Substitutions in an antibody Fv directed at an antitoxin domain protein

The target was the Antitoxin Xre/MbcA/ParS-like toxin-binding domain-containing protein from Gammaproteobacteria.

Target sequence: MLSAQASPTSHLKTKEDRLSAAAILNFFGMTEEWGIDSTDQIIILGPLPQGCFQDMKNFAEGKHSEPAKLSKDTLERISYIMGIYKALNILLPNARRAAEWIRKSNSAVLFDGKSALDLMLQGDTDDFANIRRYLDAERGL

Starting Fv, with heavy (HC) and light (LC) variable domains each numbered sequentially: VH: EVQLQESGAELVRPGTSVKMSCKAAGYTYTSFDMGWVKQRPGHGLEWIGDIFMEKGVANYNEKFKGKATLTADTSSSTAYMQLSSLTSEDSALYYCARGGLTQIGGFDYWGQGTLVTVSA VL: DIVMTQSPASLSASVGETVTITCRASENILFILTWYQQKQGKSPQLLVYNAKKLAEGVPSRFSGSGSGTQFSLKINSLQPEDFGSYYCQHFGEDTYTFGTGTKLEIK

Backbone model:
Amino acid sequence: MLSAQASPTSHLKTKEDRLSAAAILNFFGMTEEWGIDSTDQIIILGPLPQGCFQDMKNFAEGKHSEPAKLSKDTLERISYIMGIYKALNILLPNARRAAEWIRKSNSAVLFDGKSALDLMLQGDTDDFANIRRYLDAERGL
Amino acid sequence: EVQLQESGAELVRPGTSVKMSCKAAGYTYTSFDMGWVKQRPGHGLEWIGDIFMEKGVANYNEKFKGKATLTADTSSSTAYMQLSSLTSEDSALYYCARGGLTQIGGFDYWGQGTLVTVSA
Amino acid sequence: DIVMTQSPASLSASVGETVTITCRASENILFILTWYQQKQGKSPQLLVYNAKKLAEGVPSRFSGSGSGTQFSLKINSLQPEDFGSYYCQHFGEDTYTFGTGTKLEIK
């Protein structure tokens, strides 16, 4: 018996731990596909405990076996981003076009000439929700 | 070095039960899940369930509830799977595999498989 | 339930060729996709995780790509040891779902 302490896999036994693991992996997959660098990734995730971003990154890269525990706010941000990603896959089924859309200036009232990425970088969860609602309206939802 | 050693092949009759074992070595087995996977020729791989070795808490594929029972003995580093009410459909190669989402939801090390043959 | 469908079910190729195997999910699974290699008479081995990341010790001639519902495994410059079966797999809602499998045979 090598250890009696809580281990990386013991954190994955709860629904919360499994949700955090999936959120971390999907967050990096989505933002890397969109070409979003670490500086902007940090802003998009909102306030994090010290070292949490590096822990998330290390987990996603397979350097750590334990997912960082994510706050409700961070999980909500990632959930909106997952929704935005899924909506873009429907509206723009080409990954390059979807990544371009994230950066394009948009004259719709919500964006007022800014891009979706610009709104995400403002750091408010309301901006993610508004982008998601915009995309849902474009799908006819 | 991670090693998963499964018990030997079983030749059994319909309607009986069989219990197979998977002994873990080379890692902190209480920190991981042990999964079980069925493979029949022409049917690919099918997940049966997994068990958290430390707590003995099992999670099952709905298709195998009532067929498979997973247990663990932490003192011997061994996971067990019992298959009940055997039919010819249960003839297969059964793998144990180490899980526990260290990076993803998957199995990074596999046993050699236990061949179960159900025949009259 | 999520269904994972691979294509082709089998293919033949020569050493040195480049092949691509695909995996389709019945619903969007984002990036939570794993690939396994199973050589003839052997246990499966982890090949790719998180759609695109190579497991430790896997040669760089293997690459994973895709997201959402469409995923691919590419093998550049096939070697004799690459022949066997390949499976994709998704983990979600505490369940594992394997793809239907692809058998890669020597031509």

All structures and effects on binding were predicted by a computer model, and none was measured.

1. The mutant LC I32R was inferior to the starting design by the score. The isoleucine, in CDR-L1, had rested against L25 and N26 on a target helix, whereas the arginine mutant could not be placed reliably. A long, charged side chain was probably a poor match for a contact involving the nonpolar surface of target L25.

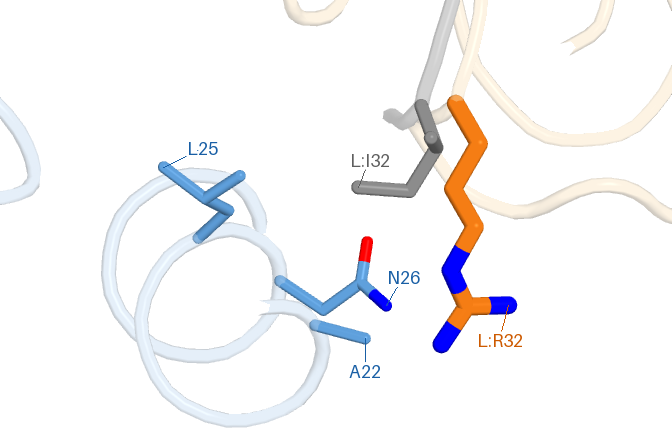
LC I32R beside target A22, L25 and N26, with the old side chain in gray, the new one in orange and target residues in blue. The close-ups each come from a single predicted structure, whose polar contacts are dashed; some don't hold up in repeat predictions, and the text doesn't count them.

2. With HC V57T/L101D/Q103E/F107Y, computed binding went down sharply. In CDR-H3, L101 had lain against target L12, and Q103 had touched target G62 and hydrogen-bonded to its backbone. HC V57 and F107 had made no lasting contact. Two neutral contact residues thus became acidic, but with four substitutions and an uncertain binding mode, no single cause could be identified.

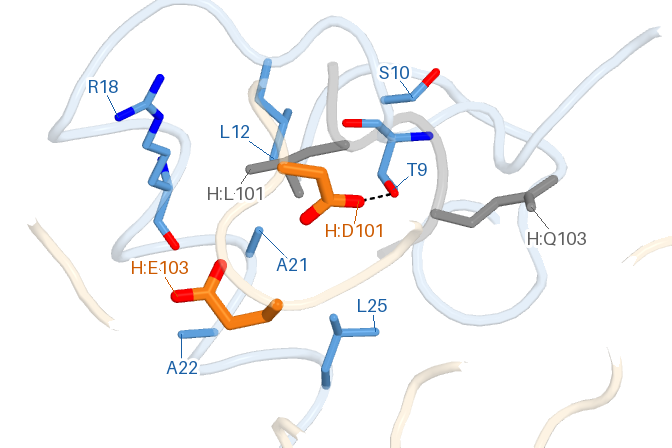
HC L101D and Q103E with target residues including L12, R18, A21 and L25.

3. HC Y27L was predicted to bind more weakly. This CDR-H1 tyrosine had no persistent contact with the target, and the mutant gave no dependable complex, so the contacts did not explain the loss. An indirect effect on the shape of the loop was possible.

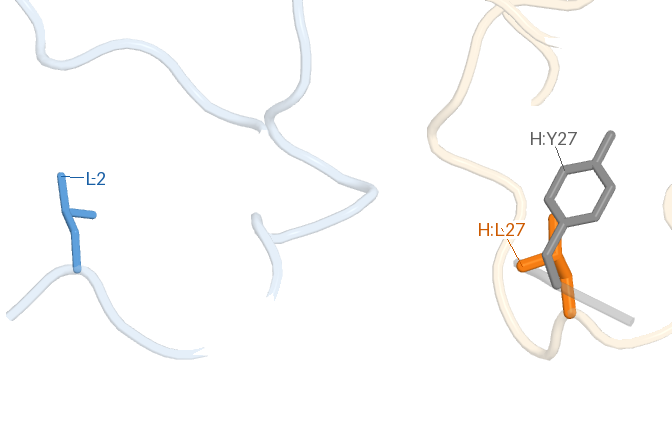
HC Y27L and target L2.

4. Combining HC Y27I/S31H/Q103N with LC L30T made the modelled interface deteriorate greatly. LC L30, in CDR-L1, had fitted against target N26, M82, Y85 and K86, and threonine offered a shorter, more polar side chain. Asparagine likewise shortened the reach of HC Q103 toward target G62, while the two CDR-H1 positions had made little or no contact. Lost packing was plausible, although the mutant's position was unresolved and the effects could not be separated.

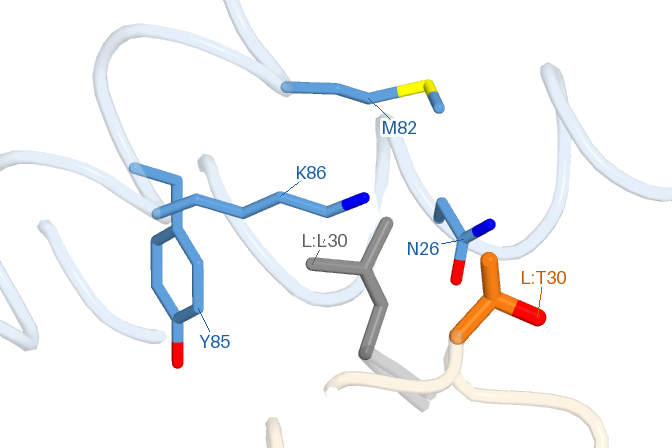
LC L30T with target N26, M82, Y85 and K86.

5. HC Y27L/S31N/F32L together with LC K53F was expected to reduce affinity. These sites were peripheral: HC S31 had grazed target S10, LC K53 had grazed target A60, and the other two had no stable partner. No reliable complex emerged. Since HC Y27L had been unfavorable alone, the result said little about the other three substitutions.

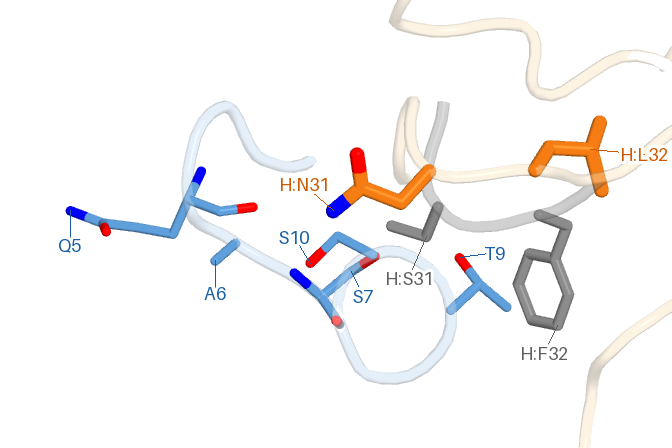
HC S31N and F32L near target Q5, A6, S7, T9 and S10.

6. LC L30D was far inferior by the score. The leucine had covered a helical patch formed by target N26, M82, Y85 and K86, and the model could not settle on a placement for the aspartate mutant. Although target K86 was a potential salt-bridge partner, the loss of nonpolar surface and the cost of dehydrating a carboxylate probably counted for more.

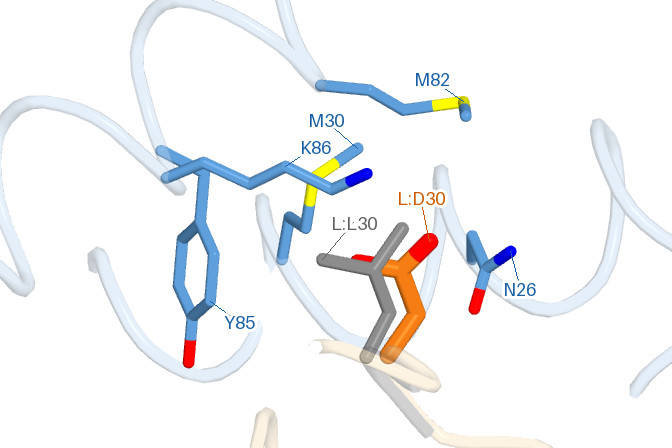
LC L30D with target N26, M30, M82, Y85 and K86.

7. Computed binding also fell steeply for LC L30N, again without a well-defined complex. Asparagine is close to leucine in size and carries no charge, so charge alone could not account for the losses at this position. The patch around target M82 and Y85 appeared to need a hydrophobic partner.

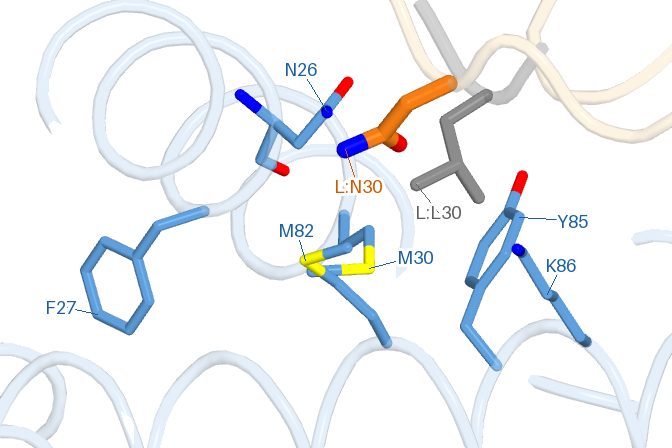
LC L30N with target N26, F27, M30, M82, Y85 and K86.

8. HC Q103Y was predicted to bind less tightly. The flexible glutamine had hydrogen-bonded to the backbone of G62 in a target loop. A bulky, rigid ring may have fitted poorly there, but the mutant's orientation was too uncertain to confirm this.

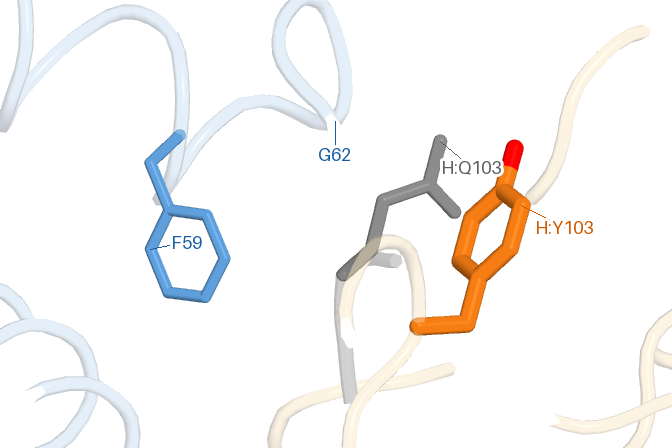
HC Q103Y beside target F59 and G62.

9. The modelled interface deteriorated markedly with HC Y27W and LC I29H/N50Q/K53Y. Only LC N50, in CDR-L2, had made a substantial contact, against target L25. LC K53 had just reached target A60, and the other two had no steady partner. Lengthening LC residue 50 or disturbing the CDR-L1 loop at residue 29 might have mattered, but there was no trustworthy complex to decide the point. The starting design remained the best design so far.

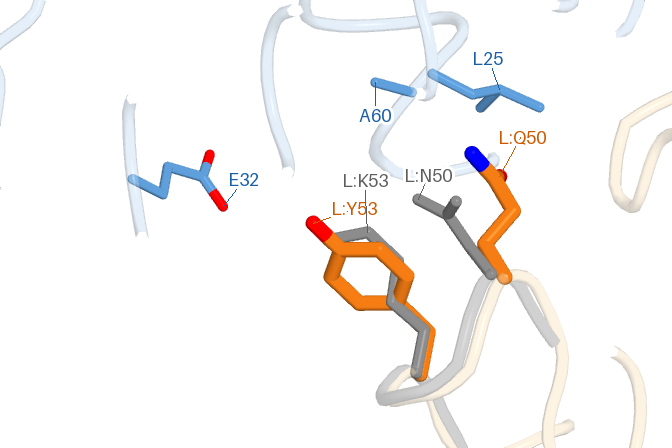
LC N50Q and K53Y with target L25, E32 and A60.

10. LC L30F was predicted to bind more tightly. The phenylalanine kept the leucine's contacts with target N26, M82 and Y85 and added target M30, while the contact with target K86 lapsed and the Fv shifted on the target. Aromatic rings pack well against methionine, and the larger hydrophobic face probably covered this patch more fully. That reading also fitted the losses with aspartate and asparagine. This mutant became the best design so far.

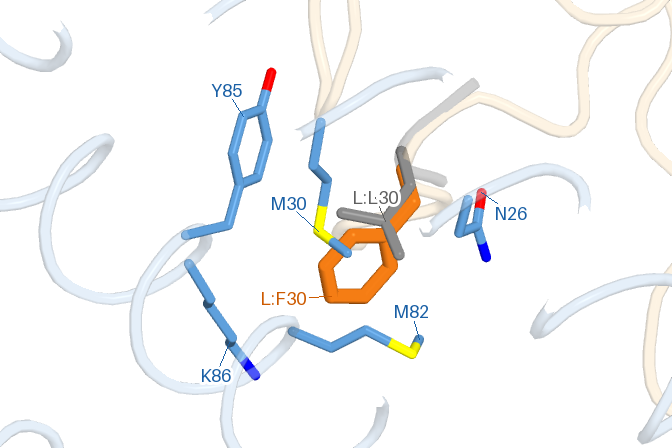
LC L30F with target N26, M30, M82, Y85 and K86.

11. Adding HC F32W and LC F31Y/Y49D/K53L was expected to reduce affinity greatly. LC F31, in CDR-L1, had lain against target G29, M30 and Y85, with its backbone hydrogen-bonded to target N26. Tyrosine added a hydroxyl to this closely packed ring. At framework position LC 49, aspartate introduced a negative charge where tyrosine had brushed target E61 and G62, while the other two sites had made little or no contact. Crowding and repulsion were both conceivable, but the mutant could not be positioned with confidence.

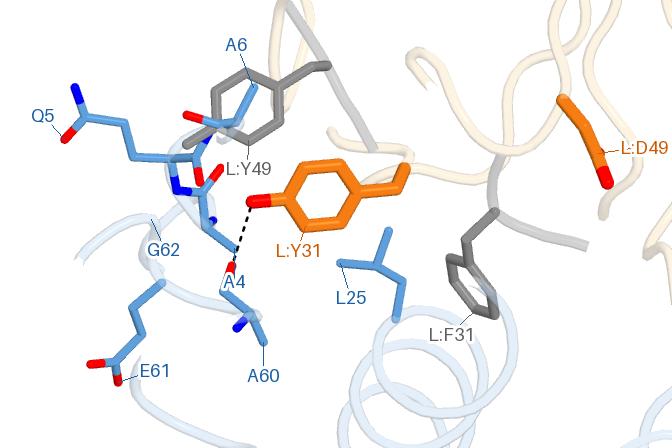
LC F31Y and Y49D with target residues including L25, A60, E61 and G62.

12. HC S31D left computed binding essentially unchanged. The serine had only skimmed target H11, and after a shift of the Fv the aspartate had no lasting partner. This edge of CDR-H1 apparently tolerated a charge without profiting from it, and the substitution was not kept.

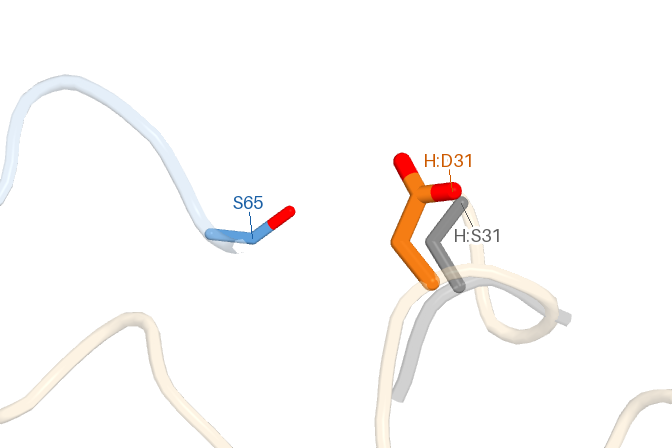
HC S31D and target S65.

13. HC S31D/F32Y/D33I with LC F30G was predicted to bind much more weakly. Glycine removed the ring that had covered target N26, M30, M82 and Y85, and isoleucine could not form the salt bridge that HC D33 had made with target R18. HC residues 31 and 32 had contributed little direct contact. The complex became ill-defined. Loss of the ring was a likely cause, given the single mutants at LC 30, but it was not isolated here.

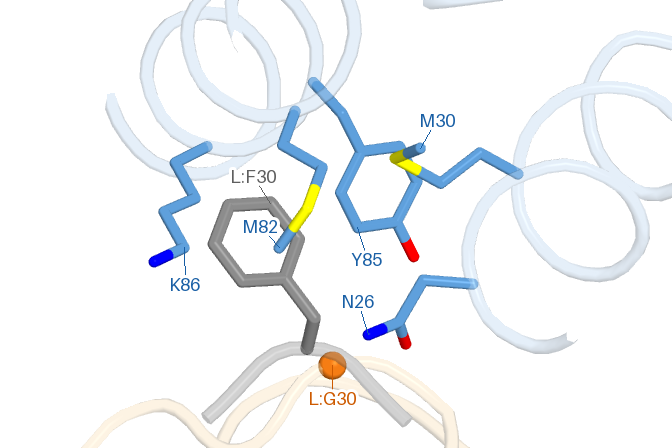
LC F30G with target N26, M30, M82, Y85 and K86.

14. HC D33T/F52D/Q103S with LC F91Y was about equal by the score to the best design so far, although the Fv moved and many contacts changed. HC T33 gave up the salt bridge to target R18 and only brushed target T14. In CDR-H2, D52 exchanged packing on target H11 and K13 for a salt bridge with that lysine. HC Q103 had touched target F59 and bonded to the backbone of target H64, whereas serine bonded to the backbone of target F59 and touched target A60.

In CDR-L3, Y91 lay against target R18 as the phenylalanine had. LC D94 lost its salt bridge to that arginine, but the LC E93 backbone gained a hydrogen bond to it, and LC F30 reached target K86. Gains and losses seemed to cancel, and the mutant was not carried forward.

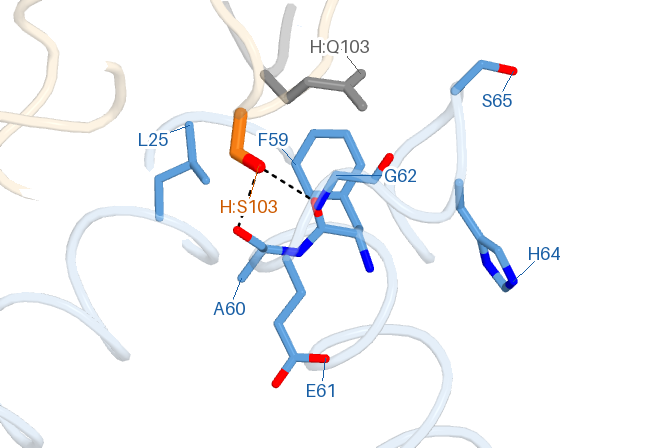
HC Q103S with target residues including F59, A60, G62 and H64.

15. With HC S31L/G100S and LC F31D/F91Y, computed binding dropped heavily and no convincing complex was found. Aspartate replaced the LC F31 ring that had covered target G29, M30 and Y85, putting a charge on a largely nonpolar surface near target E33. Serine may also have constrained HC residue 100, whose backbone had hydrogen-bonded to target H11. HC S31 had scarcely touched the target, and LC Y91 had kept its contact with target R18 in the previous mutant. The first two explanations seemed likelier, though neither was tested alone.

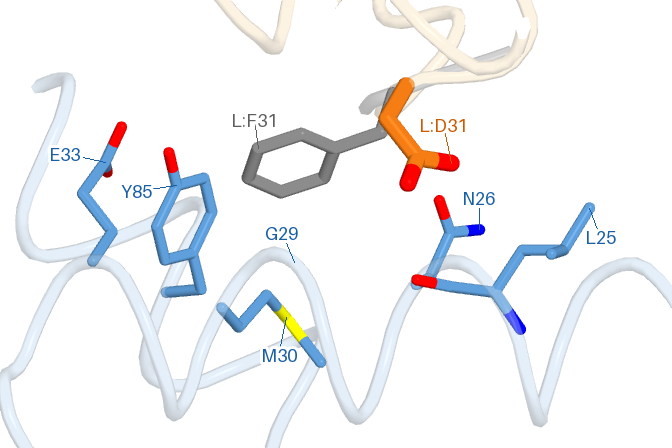
LC F31D with target residues including N26, G29, M30, E33 and Y85.

16. HC G105F improved the modelled interface. The CDR-H3 glycine had made no steady contact, whereas phenylalanine lay against target L12, A21, A22 and L25. The Fv shifted, and HC T102 came to rest on target F59. The small alanines on this target helix probably left room for a ring to bury nonpolar surface beside the leucines. This mutant, which retained LC L30F, became the best design so far.

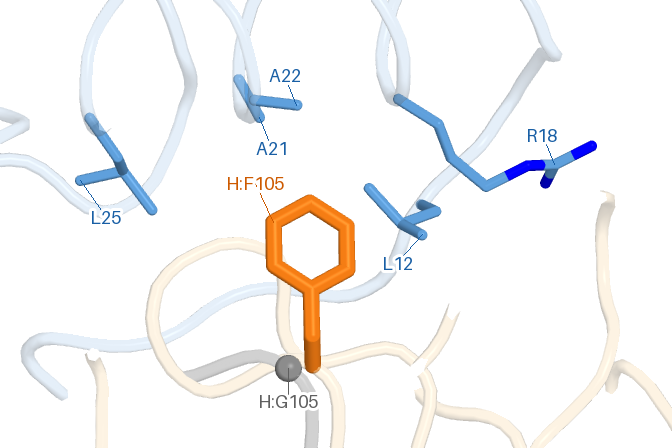
HC G105F with target L12, R18, A21, A22 and L25.

17. HC S31D/F32Y/L101D with LC F91Y was expected to enhance affinity. HC residues 31 and 32 lost their faint contacts around target H11. HC L101 had by now only grazed target S10 and H11, and aspartate instead lightly touched target R18, on which LC Y91 still packed. As the Fv shifted, the HC G100 backbone gained a hydrogen bond to target R18 and LC F31 reached target E33. The contact of HC T102 with target F59 and the salt bridge from LC D94 to target R18 were lost.

A better arrangement around the arginine may have helped, but no substitution could be credited individually. All four had appeared in earlier neutral or unfavorable mutants, which suggested that context mattered. Here they were kept.

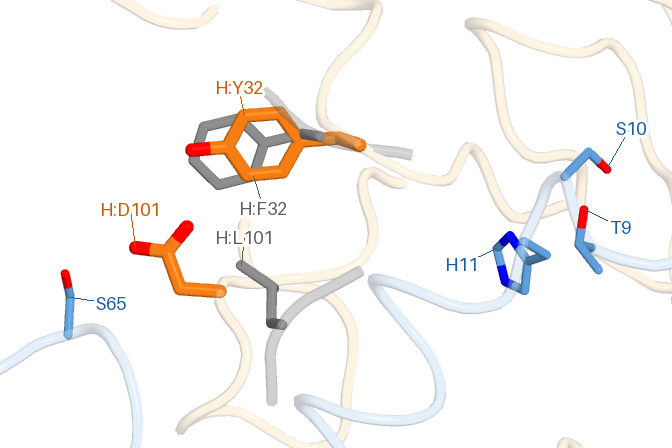
HC L101D and F32Y with target T9, S10, H11 and S65.

The best design overall carried HC S31D/F32Y/L101D/G105F and LC L30F/F91Y. It was far superior to the starting design by the score, and its interface was predicted with confidence.

Final sequence: VH: EVQLQESGAELVRPGTSVKMSCKAAGYTYTDYDMGWVKQRPGHGLEWIGDIFMEKGVANYNEKFKGKATLTADTSSSTAYMQLSSLTSEDSALYYCARGGDTQIFGFDYWGQGTLVTVSA VL: DIVMTQSPASLSASVGETVTITCRASENIFFILTWYQQKQGKSPQLLVYNAKKLAEGVPSRFSGSGSGTQFSLKINSLQPEDFGSYYCQHYGEDTYTFGTGTKLEIK

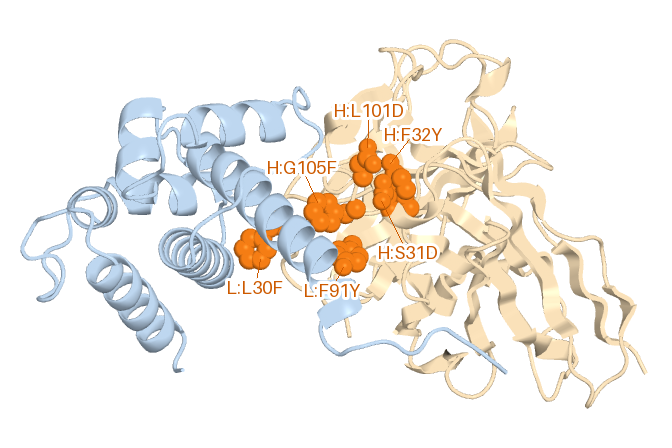
The whole final complex, with the target in pale blue, the binder in pale orange and side chains that differ from the start as orange spheres.

The predictions favored hydrophobic cover of two neighboring helical patches on the target. The first, around target N26, G29, M30, M82 and Y85, was served by phenylalanines at LC 30 and LC 31, the latter also making a backbone hydrogen bond to target N26. The second, around target A21, A22 and L25, was served by phenylalanine at HC 105 and isoleucine at LC 32. Target R18 lay against the rings of HC F105 and LC Y91 and bonded to the HC G100 backbone.

Polar contacts bordered this core in the final model. LC E27 and D94 formed salt bridges with target K86 and K15, respectively, and LC S67 hydrogen-bonded to target E33 and Y85. LC K53 and HC T102 bonded to the backbone of target A60 and S65, respectively. Such contacts changed as the Fv moved, and none was tested alone.

Single substitutions argued against a small polar or acidic residue at LC 30, arginine at LC 32, tyrosine at HC 103 and leucine at HC 27. Combined mutants suggested, less firmly, leaving LC F31 intact. Above all, the predictions favored aromatic side chains where the target offered nonpolar surface and room, with charges kept to the rim.